Mutating a nanobody against a macroglobulin domain-containing protein

The target, a macroglobulin domain-containing protein from Ktedonobacterales, possibly a single domain of it: MPEVPKYRCGAWTSTSAPGAYGSITIYAKLTKDVTGVSGAMAQAVIHFKDSDVTLDARPVSDAGGYVNFALPLQGRQPRLSAATIDINFSVQGQTVHCSQAFFTPQ

The starting binder, a nanobody (VHH) of 122 residues: QVQLQESGGGLVQAGGSLRLSCAASGTITRIEHSGWYRQAPGKERELVAGIASVGYTAYADSVKGRFTISRDNAKNTVYLQMNSLKPEDTAVYYCAVLLFPGGRPPLGEWYWGQGTQVTVSS

In silico complex, binder last:
């Protein structure tokens, strides 16, 4: 019986209710069996109401498996409308997709 | 240190309803985000509905108007009311919670349930 893939990751933001013209930090953590995976490069895509934005930064996970991205909002998401964030890590020749984060400007 | 117990899944005919529950237990100081995610065979896990500590909600476009997330903070329980179910809603549904240890967002930790199967037959 093949072993189930052991990579997991989740994404989140510094606040789920930022100001519409404020900034947030986007975080993600990659683990294998509960242990953080260092050295994995991450990419983030923000799904705004009217556009998808791929961030230019490609941070690499630290010893605990964490990365972060800075995201200035600049009014790109209407107030009281949720945006979602997809993050993926490149590790061992495969792509690991994190569970989506969301935020709702106010 | 957090355990999540999902319930309420099962088999239902199209047009029917189910209510999922997720009770959190263990060492819980504050849940910053609770949500339901789903994964159908051959697809990526996707956010279905989320609710932030301040009460804002988010829904996948495919479920807006049909699903409602709510919570009972006294019971550390989050609910997903699923109405007007369609065969494409068939998936394993996972409860998830996000905690910030010490109130520090960079130290966020996700906790996941084991998943509950929802099957919608035509």
């Amino acid at each position: 019986m093949p072993e189930v893939p052991k990579y997991r990751c989740g994404a989140w933001t510094s606040t789920s209710a930022p100001g519409a013209y404020g900034s947030i930090t986007i975080y993600a953590k990659l683990t294998k069996d509960v242990t953080g995976v260092s050295g994995a490069m991450a990419q983030a895509v923000i799904h705004f109401k009217d556009s998808d934005v791929t961030l230019d930064a490609r941070p690499v996970s630290d010893a605990g498996g964490y990365v972060n991205f800075a995201l200035p909002l600049q009014g790109r998401q209407p107030r009281l409308s949720a945006a979602t964030i997809d993050i993926n890590f490149s590790v061992q020749g495969q792509t690991v997709h994190c569970s989506q984060a969301f935020f709702t400007p106010q | 240190q957090v355990q999540l117990q999902e319930s309420g899944g099962g088999l239902v005919q199209a047009g029917g309803s189910l209510r999922l529950s997720c009770a959190a237990s263990g060492t819980i100081t504050r849940i910053e985000h609770s949500g339901w995610y789903r994964q159908a065979p051959g697809k990526e896990r996707e956010l279905v509905a989320g609710i932030a500590s301040v009460g804002y909600t988010a829904y996948a476009d495919s479920v807006k108007g049909r699903f409602t997330i709510s919570r009972d903070n006294a019971k550390n329980t989050v609910y997903l009311q699923m109405n007007s179910l369609k065969p494409e809603d068939t998936a394993v549904y996972y409860c998830a919670v996000l905690l910030f240890p010490g109130g520090r967002p960079p130290l966020g930790e996700w906790y996941w349930g084991q998943g509950t199967q929802v099957t919608v037959s035509s």

Residues are numbered sequentially along each chain, without an antibody scheme. The site lay across the target's strands and adjoining loops and included two exposed aromatic residues, W12 and F102. The binder's CDR3 reached W12 and its surroundings, CDR1 and CDR2 approached F102, and the framework met the target's H97, S99 and Q100.

All structures and binding outcomes here were computed, and none was measured. Each step was made on, and compared with, the current lead, which at first was the starting binder.

Step 1. L107F enlarged a CDR3 leucine that had no consistent contact with the target. The binder bearing it was predicted to perform much like the current lead. The new ring rested against the target's Y66, but this contact apparently added little, and the leucine stayed.

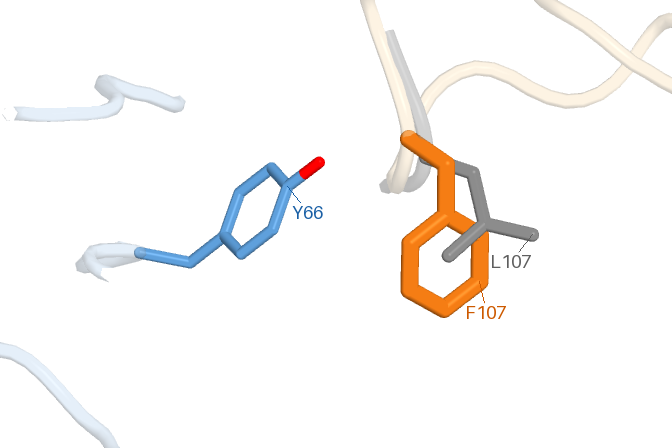
L107F beside the target's Y66, with the old side chain in gray, the new one in orange and target residues in blue. These views use one predicted model apiece and draw its polar contacts as dashes; a bond that most other predictions lack is treated as absent in the text.

Step 2. G50V added a branched side chain in CDR2, where glycine only grazed the target's F102. Predicted binding after the mutation was far weaker, and it was dropped. No reliable bound arrangement emerged. Glycine has no side chain, so it may have been leaving room that F102 needed.

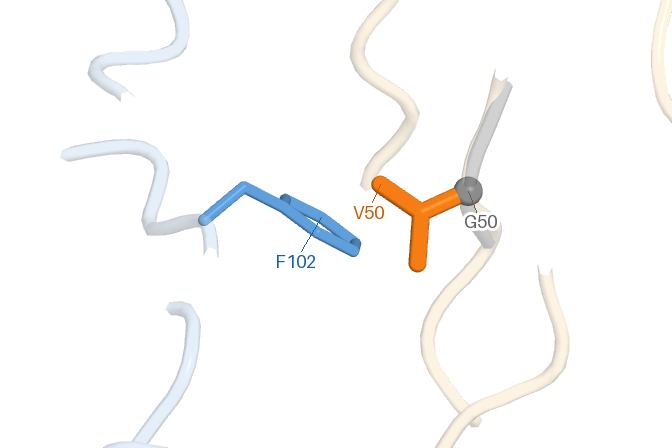
G50V near the target's F102, overlaid on the earlier design's pose.

Step 3. L98V and G108T changed CDR3 together. The leucine had leaned on the target's W12, while the glycine had brushed W12 and Y66. The pair lowered predicted affinity sharply and was discarded. The model could not place the binder with confidence. A shorter side chain at 98 or added bulk at 108 could have disturbed the fit around W12, and this step could not separate them.

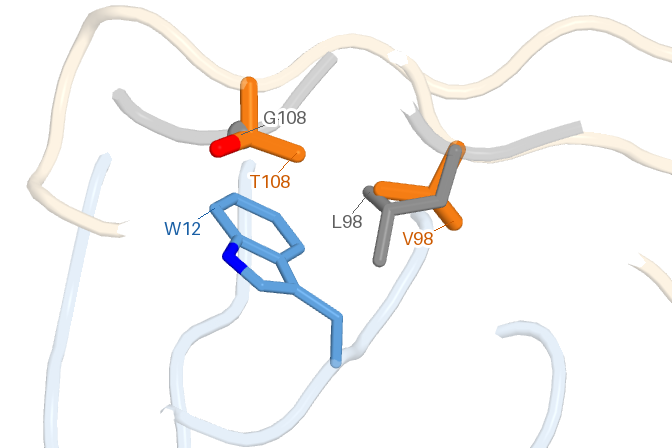
L98V and G108T around the target's W12.

Step 4. H33T replaced a CDR1 histidine that lay against the target's F102. With this mutation, the target was expected to find the binder a tighter partner, and the variant became the current lead. Threonine still touched F102, so the contacts alone did not explain the gain. A compact, branched side chain may have fitted beside the phenyl ring better than an imidazole did.

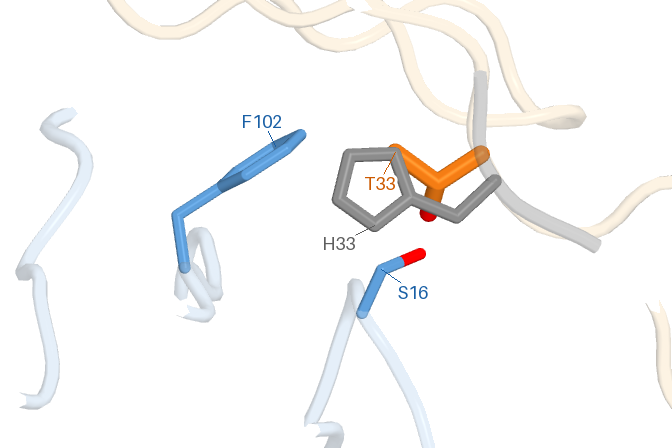
H33T with the target's S16 and F102.

Step 5. G50N put a polar amide in place of the CDR2 glycine at the edge of the target's F102. Predicted binding moved steeply downward, and the glycine was kept. Asparagine pressed against F102 and the binder's E109 gained a salt bridge to the target's K29, but the binder's L47 lost its backbone hydrogen bond to the target's Q100. Since valine had also fared badly here, crowding seemed a likelier cause than polarity.

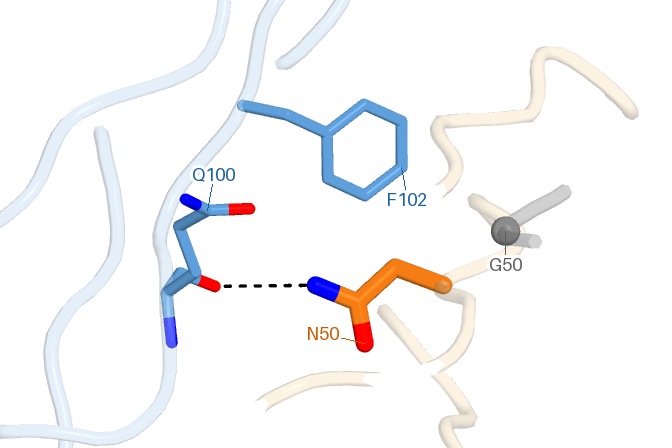
G50N with the target's Q100 and F102.

Step 6. I51F enlarged a CDR2 residue that hardly met the target's F102, and L98S shrank the CDR3 leucine lying against the target's W12. In the prediction, the pair seemed to hurt binding badly, and neither was kept. The complex was too uncertain to read contacts from. Serine would offer W12 little nonpolar surface, but phenylalanine could equally have strained the binder's own packing.

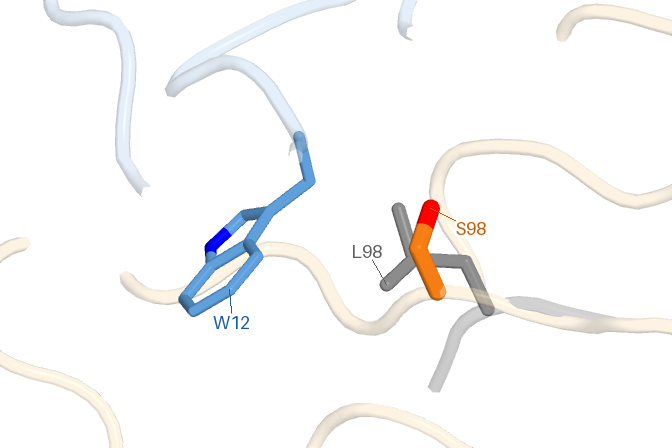
L98S beside the target's W12.

Step 7. I51N made that same CDR2 isoleucine, on the fringe of the target's F102, polar. This binder was predicted to fall far short of the current lead and was set aside. Asparagine remained just as marginal to F102, yet the binder's P105, over in CDR3, lost contact with the target's S14. The effect was probably indirect, since this isoleucine usually helps pack a nanobody's own fold.

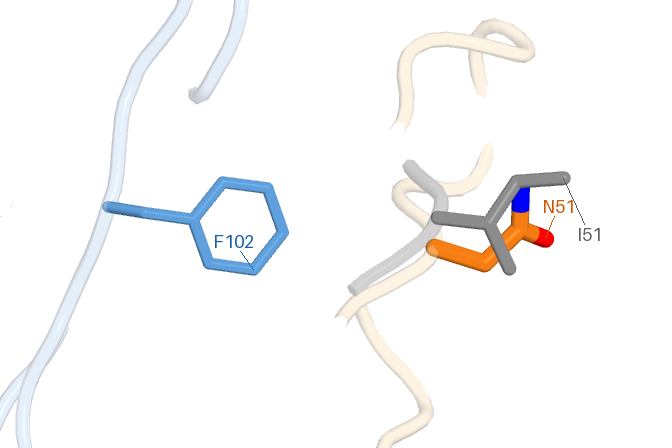
I51N near the target's F102.

Step 8. P105S replaced a CDR3 proline that touched the target's S14 and hydrogen-bonded through its backbone to the target's W12. Computed binding afterward was weaker, so the proline stayed. Serine preserved both interactions, and the binder's E109 gained the salt bridge to the target's K29, leaving the loss unexplained by contacts. Proline's ring may have held the loop in a shape ready to bind.

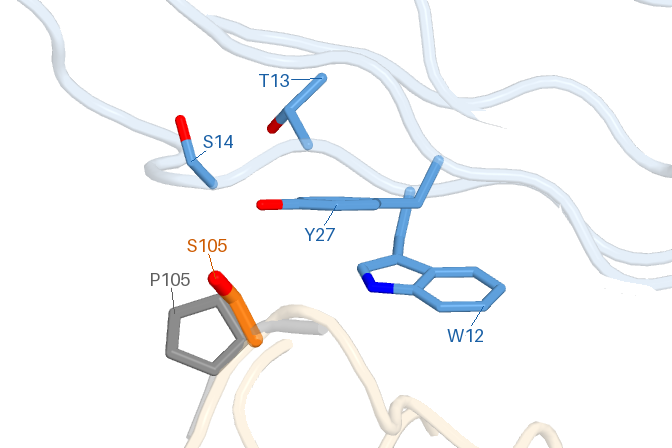
P105S among the target's W12, T13, S14 and Y27.

Step 9. G108I placed a bulky side chain on the CDR3 glycine that skimmed the target's W12. The mutation greatly lowered predicted affinity and was rejected. No dependable complex was obtained. The loop may have needed glycine's small size or its unusual backbone angles, which would also fit the result with threonine in step 3.

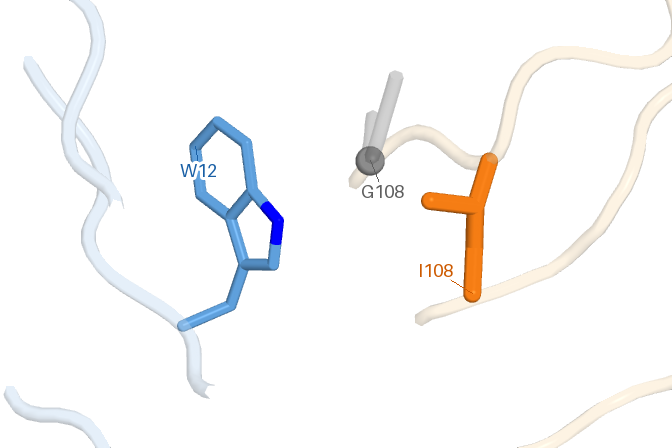
G108I near the target's W12, overlaid on the earlier design's pose.

Step 10. A58H enlarged a CDR2 alanine touching the target's F102, while L98V shortened the CDR3 leucine against the target's W12. With both, the binder was expected to be an essentially unchanged partner, and the current lead stood. Histidine reached the target's A82 and T84 as well as F102, and valine still met W12. The binder's W110 gained contact with the target's A11 and S99, while its L47 lost the backbone hydrogen bond to Q100. Gains and losses may have cancelled. Valine was tolerated at 98 in this setting, which pointed toward G108T as the trouble in step 3, although the backgrounds differed.

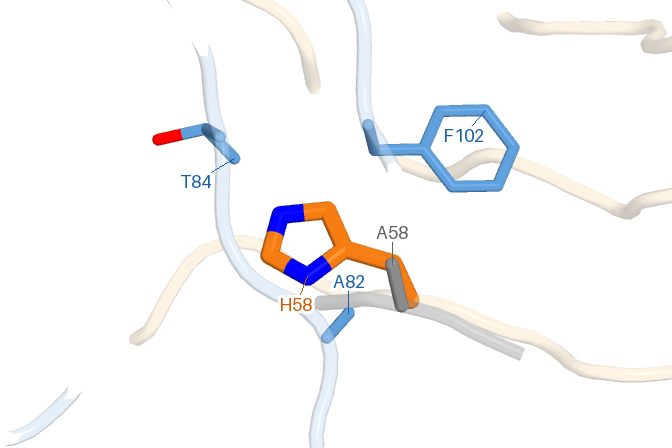
A58H with the target's A82, T84 and F102.

Step 11. T33I exchanged the CDR1 threonine beside the target's F102 for a larger, nonpolar residue. Predicted binding moved in neither direction to any real extent, and threonine remained. Isoleucine kept the F102 contact and also touched the target's S16. Both residues branch close to the backbone, so that shape may have mattered more than the hydroxyl.

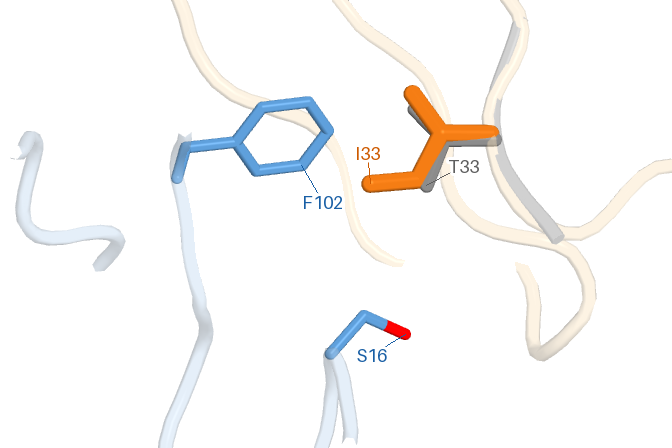
T33I with the target's S16 and F102.

Step 12. A52D and A58V replaced two CDR2 alanines. The first had only brushed the target's S16 and F102, and the second had rested on F102. The pair seemed to help predicted binding, and both mutations entered the current lead. Aspartate hydrogen-bonded to S16 and sat against S16 and F102, valine spanned the target's A82 and F102, and the binder's E109 formed the salt bridge to K29. A carboxylate suits a serine hydroxyl and valine suits a nonpolar patch, so either mutation could have contributed.

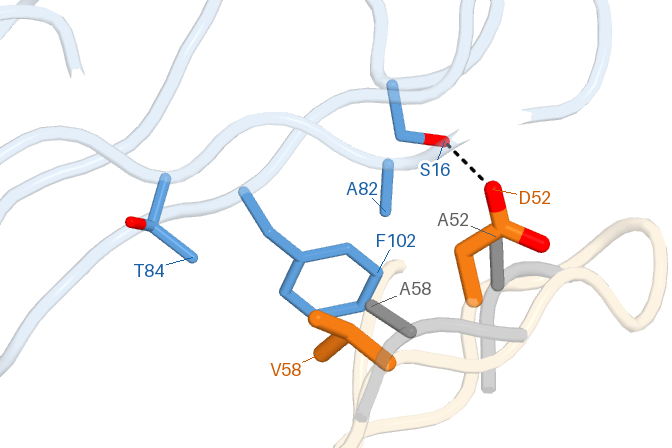
A52D and A58V with the target's S16, A82, T84 and F102.

Step 13. L98P and E109K both altered CDR3. The leucine had lain against the target's W12, and the glutamate had paired with the target's K29 and hydrogen-bonded to Y66. The binder bearing them was predicted to perform far below the current lead and was abandoned. Its position on the target was unresolved. Proline could have distorted the strand entering CDR3, and lysine would face a like charge at K29, but neither was tested alone.

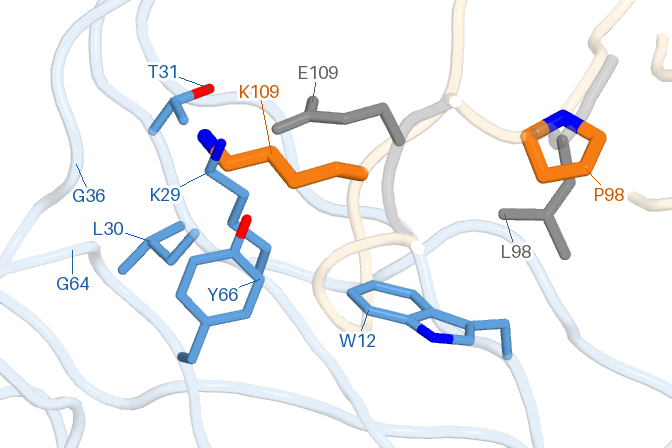
L98P and E109K with the target's W12, K29 and Y66, overlaid on the earlier design's pose.

Step 14. L98Y put an aromatic ring in place of the CDR3 leucine contacting the target's W12. Modelled binding was much weaker, and the leucine was retained. No trustworthy pose was found. Aromatic rings can stack on tryptophan, but this space may have been too confined for tyrosine.

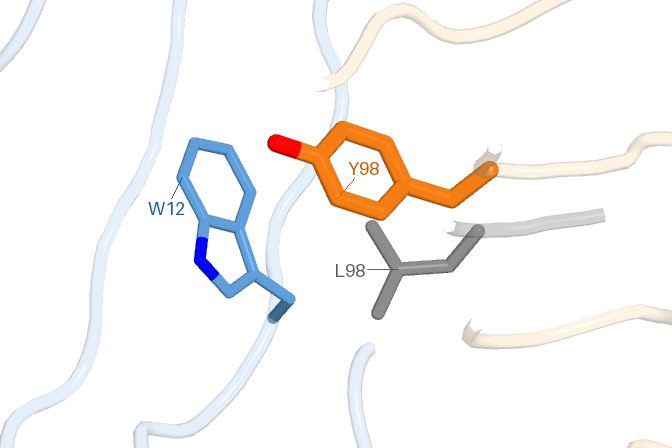
L98Y beside the target's W12.

Step 15. G50L enlarged the CDR2 glycine bordering the target's F102. It came with W110F, at a CDR3 tryptophan that covered the target's G10 and hydrogen-bonded to the backbone of A11. Together they cut predicted affinity severely and were not carried forward. The binder had no well-defined placement. The earlier substitutions at 50 made leucine a suspect, though phenylalanine also lacks tryptophan's hydrogen-bonding ring NH.

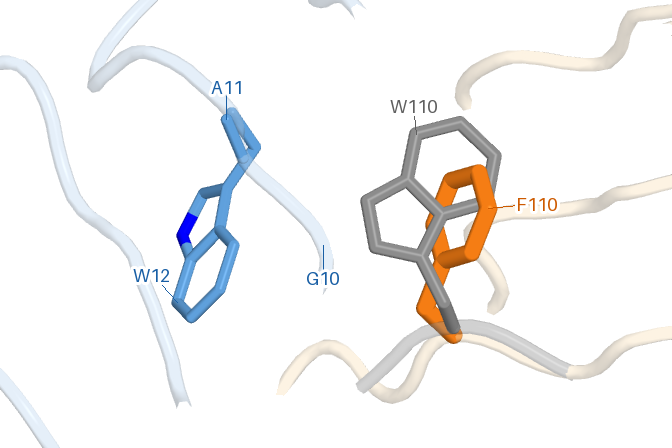
W110F with the target's G10, A11 and W12, overlaid on the earlier design's pose.

Step 16. Y56M and V58P changed CDR2. The tyrosine had touched the target's A17, L80, T104 and Q106, hydrogen-bonding to the last, and the valine had touched A82 and F102. The target was expected to find this variant a far looser partner, so it was dropped. Methionine retained only L80 and T104, while proline kept valine's partners. The binder's V54 reached the target's A17, but contacts from its L47 to Q100 and D52 to F102 disappeared, as did the salt bridge to K29. Such scattered changes suggested a shifted fit, perhaps from proline in a strand, though methionine could not be excluded.

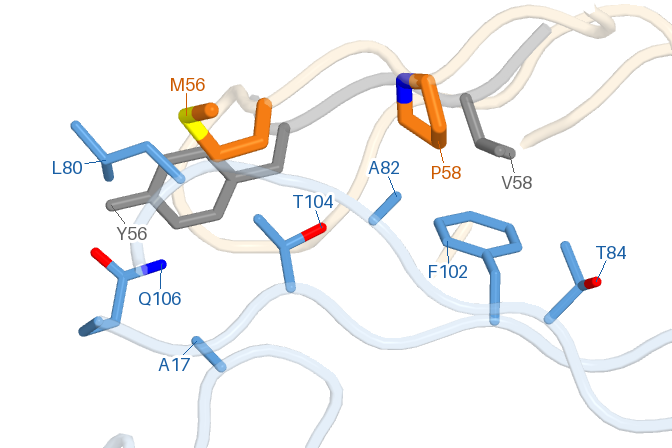
Y56M and V58P with the target's A17, L80, A82, F102, T104 and Q106.

Step 17. L98H placed a smaller, polar ring at the CDR3 position adjoining the target's W12. Predicted binding went sharply downward, and the current lead was unchanged. The model settled on no convincing complex. As with tyrosine, a flat ring seemed a poor match for a space that had accepted leucine and, in one pairing, valine.

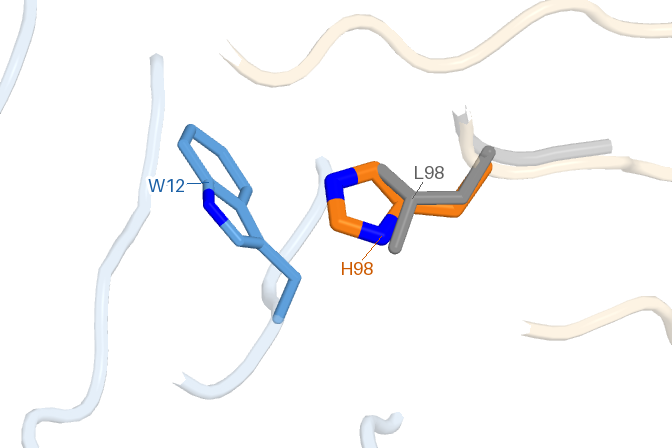
L98H beside the target's W12.

Step 18. Y56Q replaced the CDR2 tyrosine that spread over the target's A17, L80, T104 and Q106, and P106E replaced a CDR3 proline resting on the target's Y27. The pair seemed to help computed binding, and this variant became the current lead. Glutamine touched only T104, and glutamate stayed against Y27. The binder's P105 now also met Y27, and the backbone of its G108 hydrogen-bonded to the target's Y66. CDR3 may have settled more closely, although neither mutation could be credited alone. The tyrosine's broad contacts had proved dispensable in this combination.

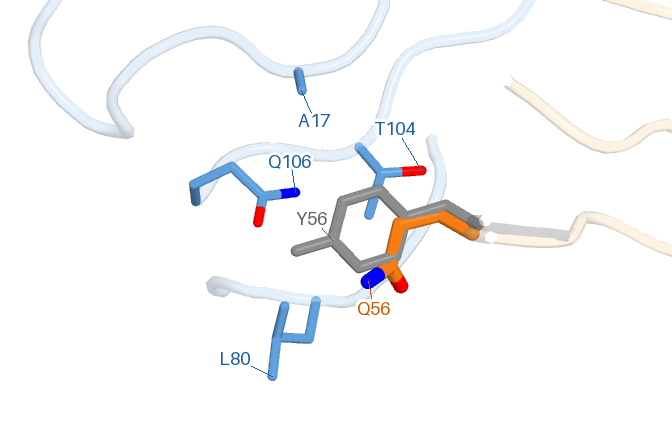
Y56Q with the target's A17, L80, T104 and Q106.

The best design overall came from step 18 and carried H33T, A52D, Y56Q, A58V and P106E. It was predicted to bind far better than the starting binder, with a confidently modelled interface.

Its sequence: QVQLQESGGGLVQAGGSLRLSCAASGTITRIETSGWYRQAPGKERELVAGIDSVGQTVYADSVKGRFTISRDNAKNTVYLQMNSLKPEDTAVYYCAVLLFPGGRPELGEWYWGQGTQVTVSS

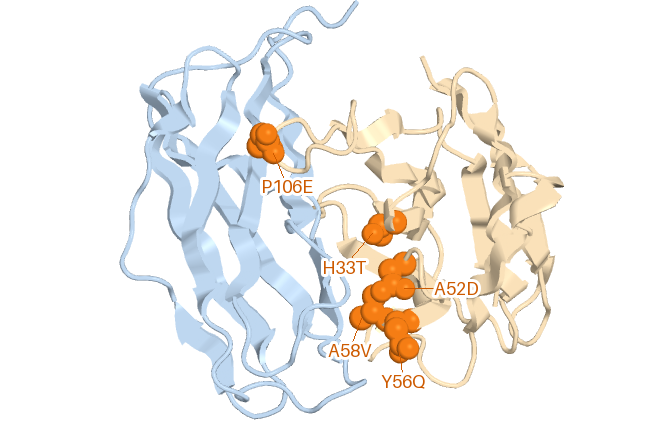
The final complex, with the target in pale blue, the binder in pale orange and side chains that differ from the start as orange spheres.

Around the target's F102, the predictions favored compact side chains on the binder: threonine or isoleucine at 33, glycine at 50, and the pairing of aspartate at 52, which hydrogen-bonded to the target's S16, with valine at 58. Isoleucine was preferred to asparagine at 51, probably as internal support.

Around the target's W12, they favored an aliphatic side chain at binder position 98, with leucine the safest choice, along with proline at 105 and glycine at 108. Glutamine at 56 and glutamate at 106 were favored as a pair. The binder's E109 paired with the target's K29, although that salt bridge also appeared in variants predicted to bind more weakly. The binder's F100 on W12, its W110 on G10 and A11, and its framework residues Y37, E44, L47 and W112 along the target's H97, S99 and Q100 completed the interface, but none was changed on its own.

The predictions argued against adding a side chain at 50 or 108 and against aromatic rings at 98. Proline at 58 or 98 and lysine at 109 were suspect, but were seen only alongside other mutations. Extra contacts did not reliably improve predicted binding, which appeared to depend more on leaving room for the target's W12 and F102 and keeping the binder's loops in shape.